Side-chain changes in a nanobody against UPF0235 protein A2V86_14375

The target was the bacterial UPF0235 protein A2V86_14375.

Target sequence: MENIILKVYLQPRSSKNEIVGPYRDGIKVKVTAPPVDEKANEALIRFLSKELGIPPSQVEIIKGQRSREKTLSISGIKNLVDLPNSSKCLDFKGKIH

Starting nanobody (both chains numbered sequentially): EVQLVESGGGVVQPGGSLRLSCAASGFTLSDYIMYWYRQAAGIERELIAYIFFNGRTDYVDSVKGRFTISRDNSENTMYLQMNSLRAEDTGLYYCAREDDNSSSWWYRIGEPDHWGQGTLVTVSS

Predicted starting complex, target first:
């Protein structure tokens, strides 16, 4: 039962899909989709699953469905070391060191 | 004050069923990741099942298809329905809560911060 909890601040209606990097107690992610909850949420799931190289079914919004501040569950991986633009995130407290 | 109180344990024959309850107070149960753990004699506590905020559940292989976690948000209570019980299911059963307001922007689950007292389940002929 490998599962990771990730905090995301979603910014819709952006010029491109992008993992911006650390933001507050999570990461900031931009998507091009309009700020309609379902479209932005679908875009977030597709974008993150592609960036992680996993099926979209392994990325789930478990809190904040109608909020810019979201909590995600990502199954089947042990860490987020391969997430783009997350190099500063690897120094984040709560892991080894 | 955060409290978790388990109940529903008892003695049951192999193949029998029990339903455990976990009454939560001091917090809204559906705002947290909730767990069931068990501890057999001479063994460390083991995670057996959990339920996410959105109601999604997962189970270890040894209880899949036999145990079902559920919750009643109006009663702020979580349940564990245990069917087809076996002798190896004997142990002390705990419910547990994991704080979702960690300062880490990502973390691996399975580190509960609050525990109940446990309820004893004995499966014997």
């Amino acid at each position: 039962m490998e599962n990771i909890i990730l905090k995301v601040y979603l910014q819709p209606r952006s010029s491109k899909n992008e993992i911006v990097g650390p933001y507050r107690d999570g990461i900031k992610v931009k998507v091009t989709a309009p700020p309609v909850d379902e479209k932005a949420n679908e875009a977030l799931i597709r974008f993150l699953s592609k960036e992680l190289g996993i099926p979209p079914s392994q990325v789930e919004i478990i809190k904040g469905q109608r909020s810019r501040e979201k909590t995600l569950s990502i199954s089947g991986i042990k860490n987020l070391v391969d997430l783009p633009n997350s190099s500063k995130c690897l120094d984040f407290k709560g892991k080894i060191h | 004050e955060v409290q978790l109180v388990e109940s529903g344990g008892g003695v049951v024959q192999p193949g029998g069923s029990l339903r455990l309850s976990c009454a939560a107070s001091g917090f809204t149960l559906s705002d947290y990741i909730m767990y069931w753990y068990r501890q057999a004699a001479g063994i460390e506590r083991e995670l057996i099942a959990y339920i996410f905020f959105n109601g999604r559940t997962d189970y270890v292989d040894s209880v899949k298809g036999r145990f079902t976690i559920s919750r009643d948000n109006s009663e702020n209570t979580m349940y564990l329905q245990m069917n087809s019980l076996r002798a190896e299911d004997t142990g002390l059963y705990y419910c547990a809560r994991e704080d979702d307001n960690s300062s880490s922007w990502w973390y691996r689950i399975g580190e509960p911060d609050h525990w109940g007292q446990g309820t004893l389940v004995t499966v014997s002929s």

All structures and binding effects described here were computed, and none has been tested by experiment.

Variant 1 made the changes Y59N and Y107L. The binder's Tyr59, in CDR2, had grazed target Met1, while Tyr107, in CDR3, had rested against target Ile5 and shared a backbone hydrogen bond with it. Following these changes, the target was predicted to be bound worse than by the starting design, which remained the current lead. The variant could not be placed on the target with confidence. Leucine may have covered Ile5 less well than an aromatic ring, though either change could have been responsible.

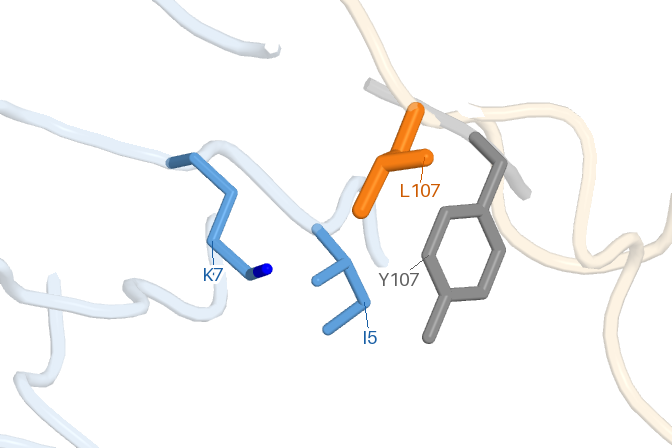
Y107L near target Ile5 and Lys7, with the old side chain in gray, the new one in orange and target residues in blue. Throughout, dashed lines are the polar contacts of just the one model drawn; a bond that most other predictions lack is treated as absent in the text.

Variant 2 combined W106I and Y107R in CDR3. The binder's Trp106 had lain against target Ile4, Leu6, Asn79 and Leu80, and Tyr107 against target Ile5. Modeling suggested that the pair loosened binding relative to the current lead. No reliable bound arrangement emerged. Isoleucine is hydrophobic but much smaller than tryptophan, and plausibly could not span the same patch.

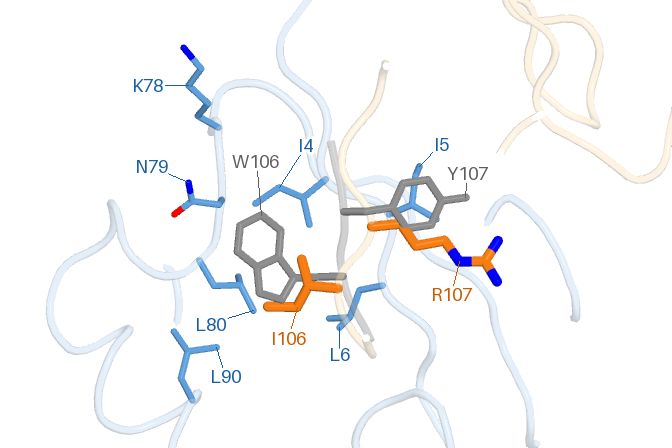
W106I and Y107R with target Ile4, Ile5, Leu6, Asn79 and Leu80.

Variant 3 carried R56K in CDR2 and W105D in CDR3. The binder's Arg56 had formed a salt bridge with target Glu60. Its Trp105 had nestled among target Leu6, Gly26, Ile27, Leu80 and Cys89, with hydrogen bonds to the backbones of Lys7 and Cys89. Against the target, this variant was predicted to perform worse than the current lead. Its contacts were uncertain. Lysine kept the positive charge, so the likelier cost was aspartate, a small charged residue, in a largely nonpolar site.

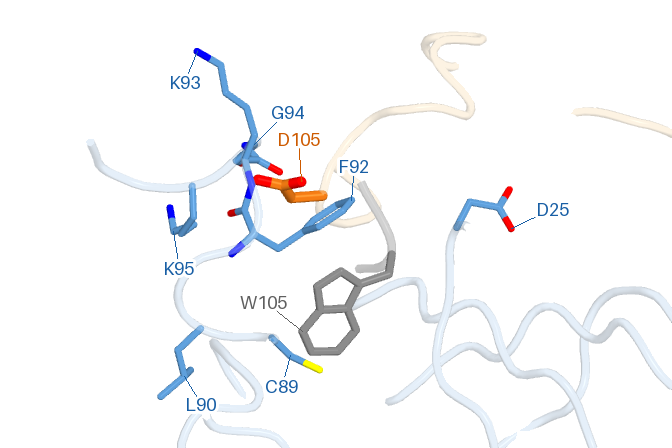
W105D, laid onto the earlier design's pose, with target Asp25, Cys89, Leu90 and Phe92.

Variant 4 introduced W106L and I109P in CDR3. The binder's Trp106 had covered the patch around target Ile4 and Leu80, and Ile109 had touched target Asn3 and Ile5 while pairing with the backbone of Asn3. The computed result was a poorer binder than the current lead. No dependable pose was found. Proline has no backbone amide hydrogen and may have disturbed the pairing, while leucine offered less surface than tryptophan.

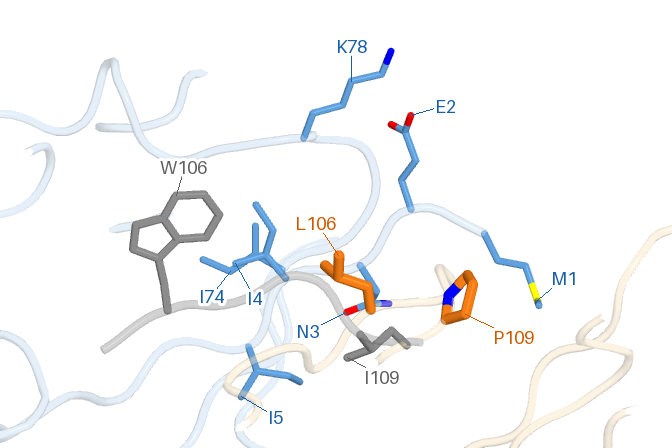
W106L and I109P, laid onto the earlier design's pose, with target Asn3, Ile4, Ile5 and Lys78.

Variant 5 paired F53Y in CDR2 with D100S in CDR3. The binder's Phe53 had leaned on target Ile62 and Lys63, and Asp100 had made a salt bridge with that same lysine. Predicted binding was greatly improved, and this variant became the current lead. Tyr53 kept the ring's contacts, Ser100 only brushed target Lys7, and the binder's Trp105 lost its hydrogen bond to target Cys89. These contacts did not explain the gain, and neither change was tested alone. They did suggest that the salt bridge was dispensable, as can happen when pairing two charges barely repays the cost of removing their water.

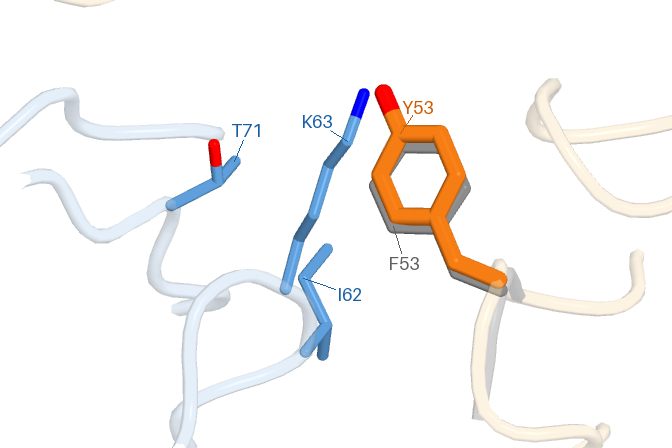
F53Y with target Ile62, Lys63 and Thr71.

Variant 6 added I33V in CDR1 and R108Y in CDR3 to the new lead. There, the binder's Ile33 had touched target Ile5, and Arg108 had lain along target Ile4 and Lys78. The variant was expected to associate far less readily than the current lead. Its position on the target was unresolved. Valine may have been too short to reach Ile5, or the rigid tyrosine ring may have fitted poorly.

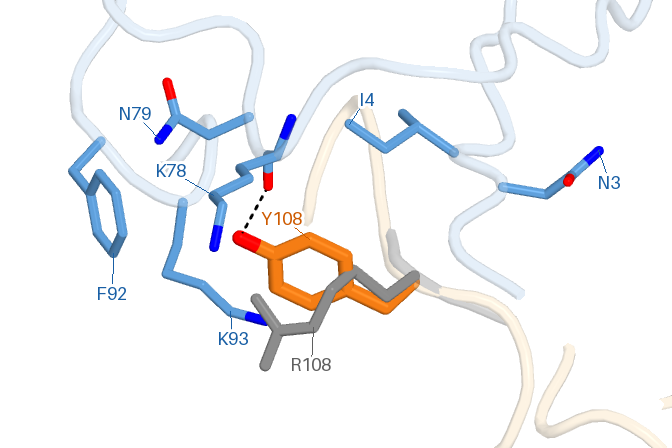
R108Y with target Asn3, Ile4, Lys78 and Asn79.

Variant 7 made the changes W105Q and Y107L. The binder's Trp105 had contacted target Leu6, Gly26, Ile27, Leu80 and the region around Leu90, and Tyr107 had covered target Ile5. With both replaced, the target was predicted to be bound far worse than by the current lead. No trustworthy complex resulted. Polar glutamine, like aspartate before it, was probably a poor substitute for a broad ring among hydrophobic residues, although the leucine may have contributed.

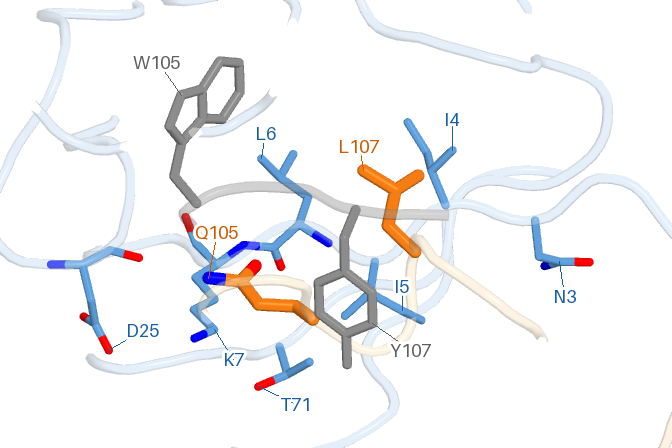
W105Q and Y107L, laid onto the earlier design's pose, with target Ile5, Leu6, Lys7 and Asp25.

Variant 8 combined F52Y in CDR2 with S104G in CDR3. The binder's Phe52 had sat against target Ile62 and Ser73, while Ser104 had skimmed target Lys7, Asp25, Lys95 and Ile96. The modeled complex suggested looser binding than with the current lead. Tyr52 kept its packing and added hydrogen bonds to target Asn3 and Ser73, and the binder's Tyr107 gained contact with target Lys95. However, its Ser102 lost a hydrogen bond to target Lys7, and Trp105 lost contact with target Leu90. Glycine may have made CDR3 too flexible, or the new hydrogen bonds may merely have replaced bonds to water.

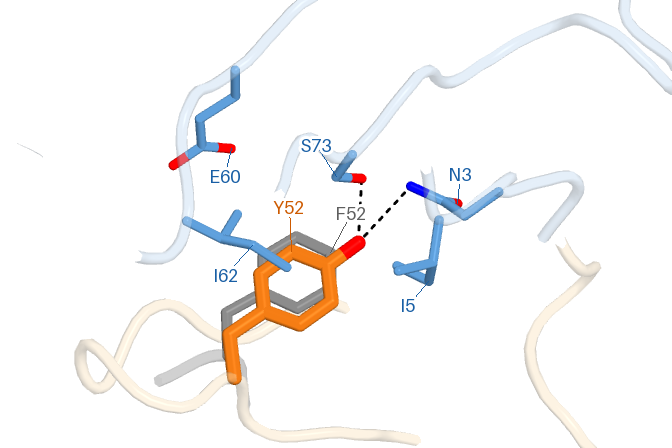
F52Y with target Asn3, Ile62 and Ser73.

Variant 9 carried Y50F in CDR2 along with Y107L. The binder's Tyr50 had touched target Met1 and hydrogen-bonded to target Asn3, while Tyr107 had rested on target Ile5. By prediction, this was a far poorer binder than the current lead. Its new contacts could not be assigned. Phenylalanine lacks the hydroxyl that presumably reached Asn3. Y107L had also now fared badly with three different partners, which cast suspicion on leucine without isolating its effect.

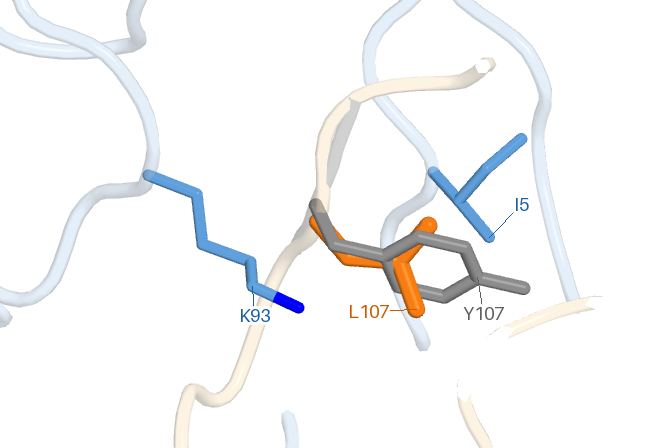
Y107L with target Ile5 and Lys93.

Variant 10 introduced Y107R and R108P. The binder's Tyr107 had engaged target Ile5 through both packing and a backbone hydrogen bond, and Arg108 had contacted target Ile4 and Lys78. Against the target, the variant was computed to perform better than the current lead, and took its place. Arg107 preserved both interactions with Ile5, whereas Pro108 only grazed target Asn3, Ile4 and Lys78. The binder's Ser102 lost its bond to target Lys7, and Trp105 lost contact with target Leu90 and Asp91. Contacts alone therefore did not account for the gain, but proline may have stiffened the loop in a shape suited to binding. That arginine was tolerated here also pointed toward W106I as the trouble in variant 2.

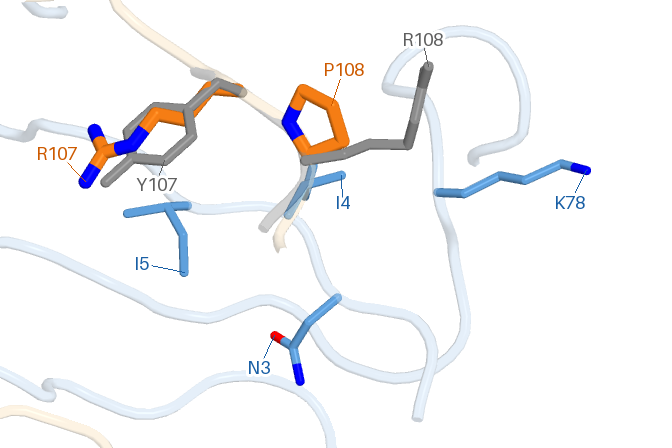
Y107R and R108P with target Asn3, Ile4, Ile5 and Lys78.

Variant 11 paired I33L with S104K. The binder's Ile33 had touched target Ile5, and in this lead Ser104 had rested on target Gly94 and hydrogen-bonded to its backbone. Modeled binding was impaired relative to the current lead. Leu33 made no consistent contact, and Lys104 only brushed target Asp25. Both positions had given up interactions, suggesting that leucine's different branching, lysine's length, or both suited these sites poorly.

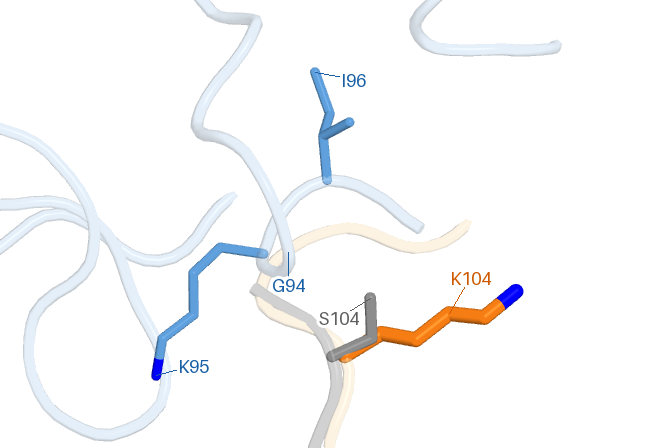
S104K with target Gly94, Lys95 and Ile96.

Variant 12 combined Y59V with R107Y, which restored the original tyrosine. The binder's Tyr59 had made only glancing contact with target Met1, and Arg107 had packed and paired with target Ile5. The variant was predicted to associate more readily than the current lead, and both changes were carried forward. Val59 and Tyr107 kept their predecessors' contacts. Elsewhere in the binder, Phe52 gained contact with target Asn3 and Asn54 gained a backbone hydrogen bond with target Ile62, while Ser104 lost its bond to target Gly94. CDR2 may have settled more snugly, or tyrosine may have covered Ile5 better than arginine.

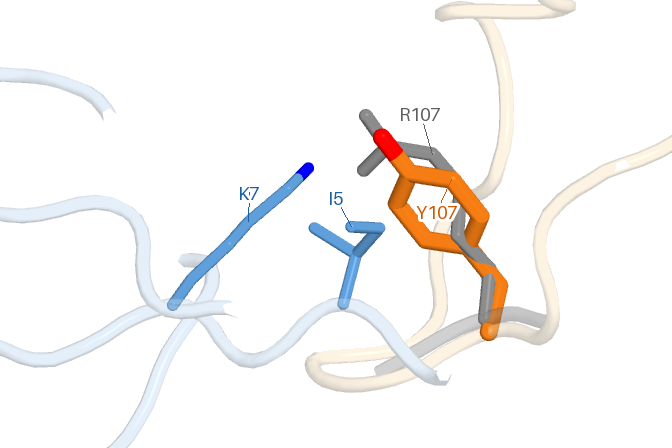
R107Y with target Ile5 and Lys7.

Variant 13 made the changes N54S and W106I. The binder's Asn54, in CDR2, had hydrogen-bonded to target Glu60 and both packed and paired with target Ile62. Its Trp106 had covered target Ile4, Asn79 and Leu80. Following these changes, the target was expected to be bound far worse than by the current lead. No convincing pose emerged. Serine may have fallen short of Glu60, and a smaller residue at binder position 106 had again accompanied a loss.

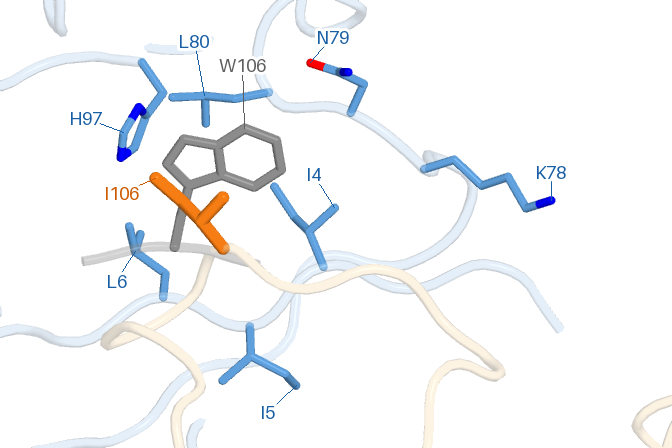
W106I, laid onto the earlier design's pose, with target Ile4, Leu6, Asn79 and Leu80.

Variant 14 carried Y53R and N54F. The binder's Tyr53 had leaned on target Ile62 and Lys63, beside the bonds from Asn54 to target Glu60 and Ile62. Modeling suggested much looser binding than with the current lead. The bound geometry was uncertain. Arginine would have brought a positive charge near Lys63, and a phenylalanine side chain cannot hydrogen-bond to Glu60, so either could have hurt.

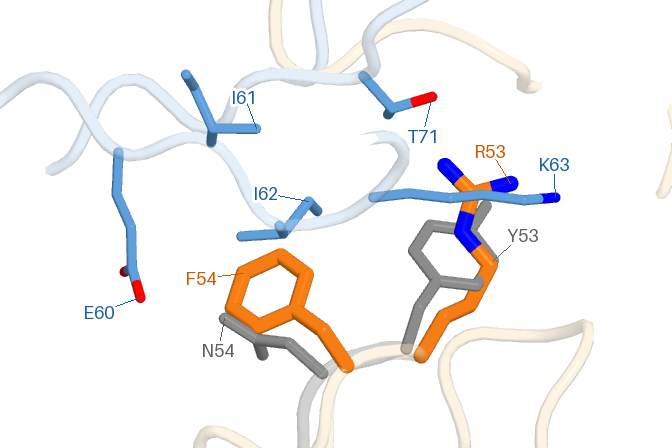
Y53R and N54F, laid onto the earlier design's pose, with target Glu60, Ile62 and Lys63.

Variant 15 applied Y53T and N54Y to the same binder residues, which had contacted target Glu60, Ile62 and Lys63. It was predicted to perform far worse than the current lead. The binder could not be positioned reliably. Exchanging a large residue for a small one, and its small neighbor for a large one, probably spoiled the fit along this target strand.

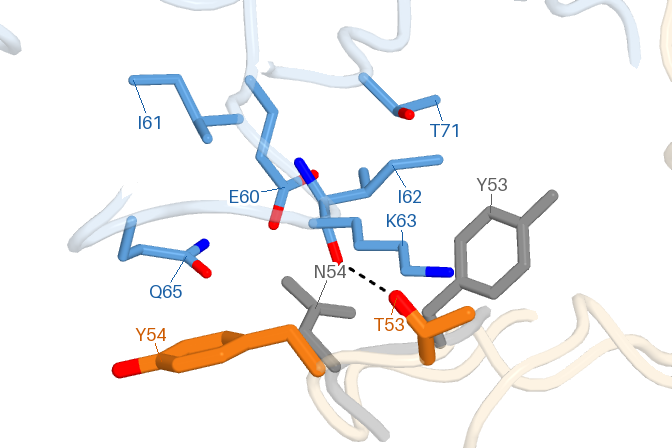
Y53T and N54Y with target Glu60, Ile62, Lys63 and Gln65.

Variant 16 introduced Y53R and N54H, replacing the binder's ring on target Ile62 and Lys63 and its amide beside target Glu60. The computed result was a far poorer binder than the current lead. No contacts could be read with confidence. Histidine can form hydrogen bonds, so polarity at position 54 was apparently not enough, at least with arginine next door.

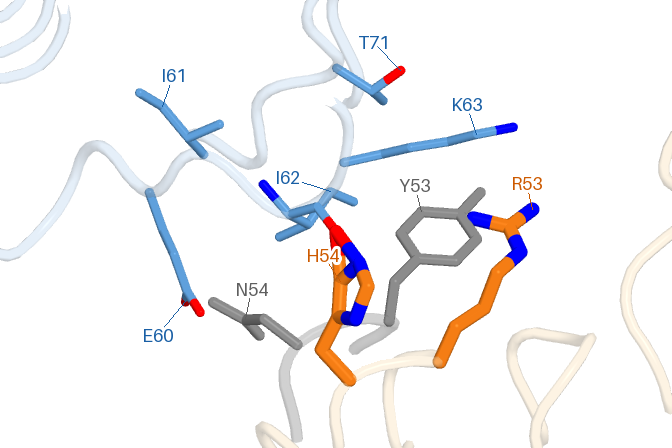
Y53R and N54H with target Glu60, Ile62 and Lys63.

The best design overall was variant 12, which differed from the start by F53Y, Y59V, D100S and R108P. It was predicted to bind far better than the starting nanobody, and its interface was modeled with confidence.

Final sequence: EVQLVESGGGVVQPGGSLRLSCAASGFTLSDYIMYWYRQAAGIERELIAYIFYNGRTDVVDSVKGRFTISRDNSENTMYLQMNSLRAEDTGLYYCAREDSNSSSWWYPIGEPDHWGQGTLVTVSS

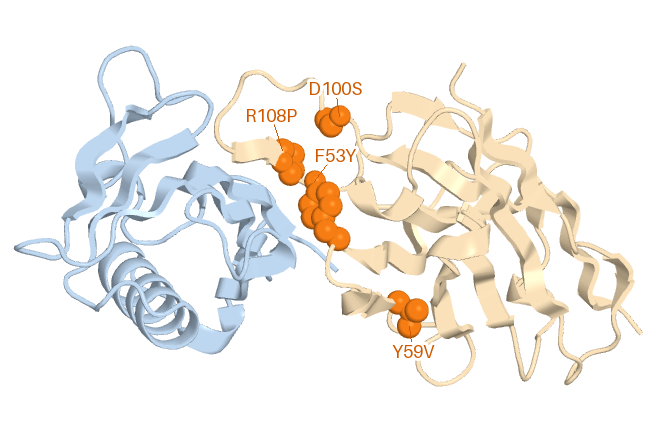
The whole final complex, with the target in pale blue, the binder in pale orange and the side chains that differ from the start as orange spheres.

The predictions favored a binder whose CDR3 paired with the target's first strand, through backbone hydrogen bonds from Trp105, Tyr107 and Ile109 to target Lys7, Ile5 and Asn3, respectively. Tryptophans at binder positions 105 and 106 covered the hydrophobic surface around target Ile4, Leu6, Ile27 and Leu80, while the binder's Ile33, Tyr107 and Ile109 gathered around target Ile5. Arginine was tolerated at 107, and proline was accommodated at 108. In CDR2, the favored set was Tyr50 by target Met1 and Asn3, aromatic rings at 52 and 53 against target Ile62, and a compact Asn54 and positive Arg56 facing target Glu60. The binder's Leu47 and Asp58 added packing on target Met1, whereas positions 59 and 100 could take smaller residues.

The predictions disfavored variants that replaced either tryptophan, Ile33 or Asn54, removed the ring at 53, or placed leucine at 107, proline at 109, or glycine or lysine at 104. Because changes always came in pairs, these preferences for single positions remained inferences. On the whole, preserving backbone pairing and hydrophobic fit appeared to matter more for predicted binding than adding side-chain hydrogen bonds or keeping every salt bridge.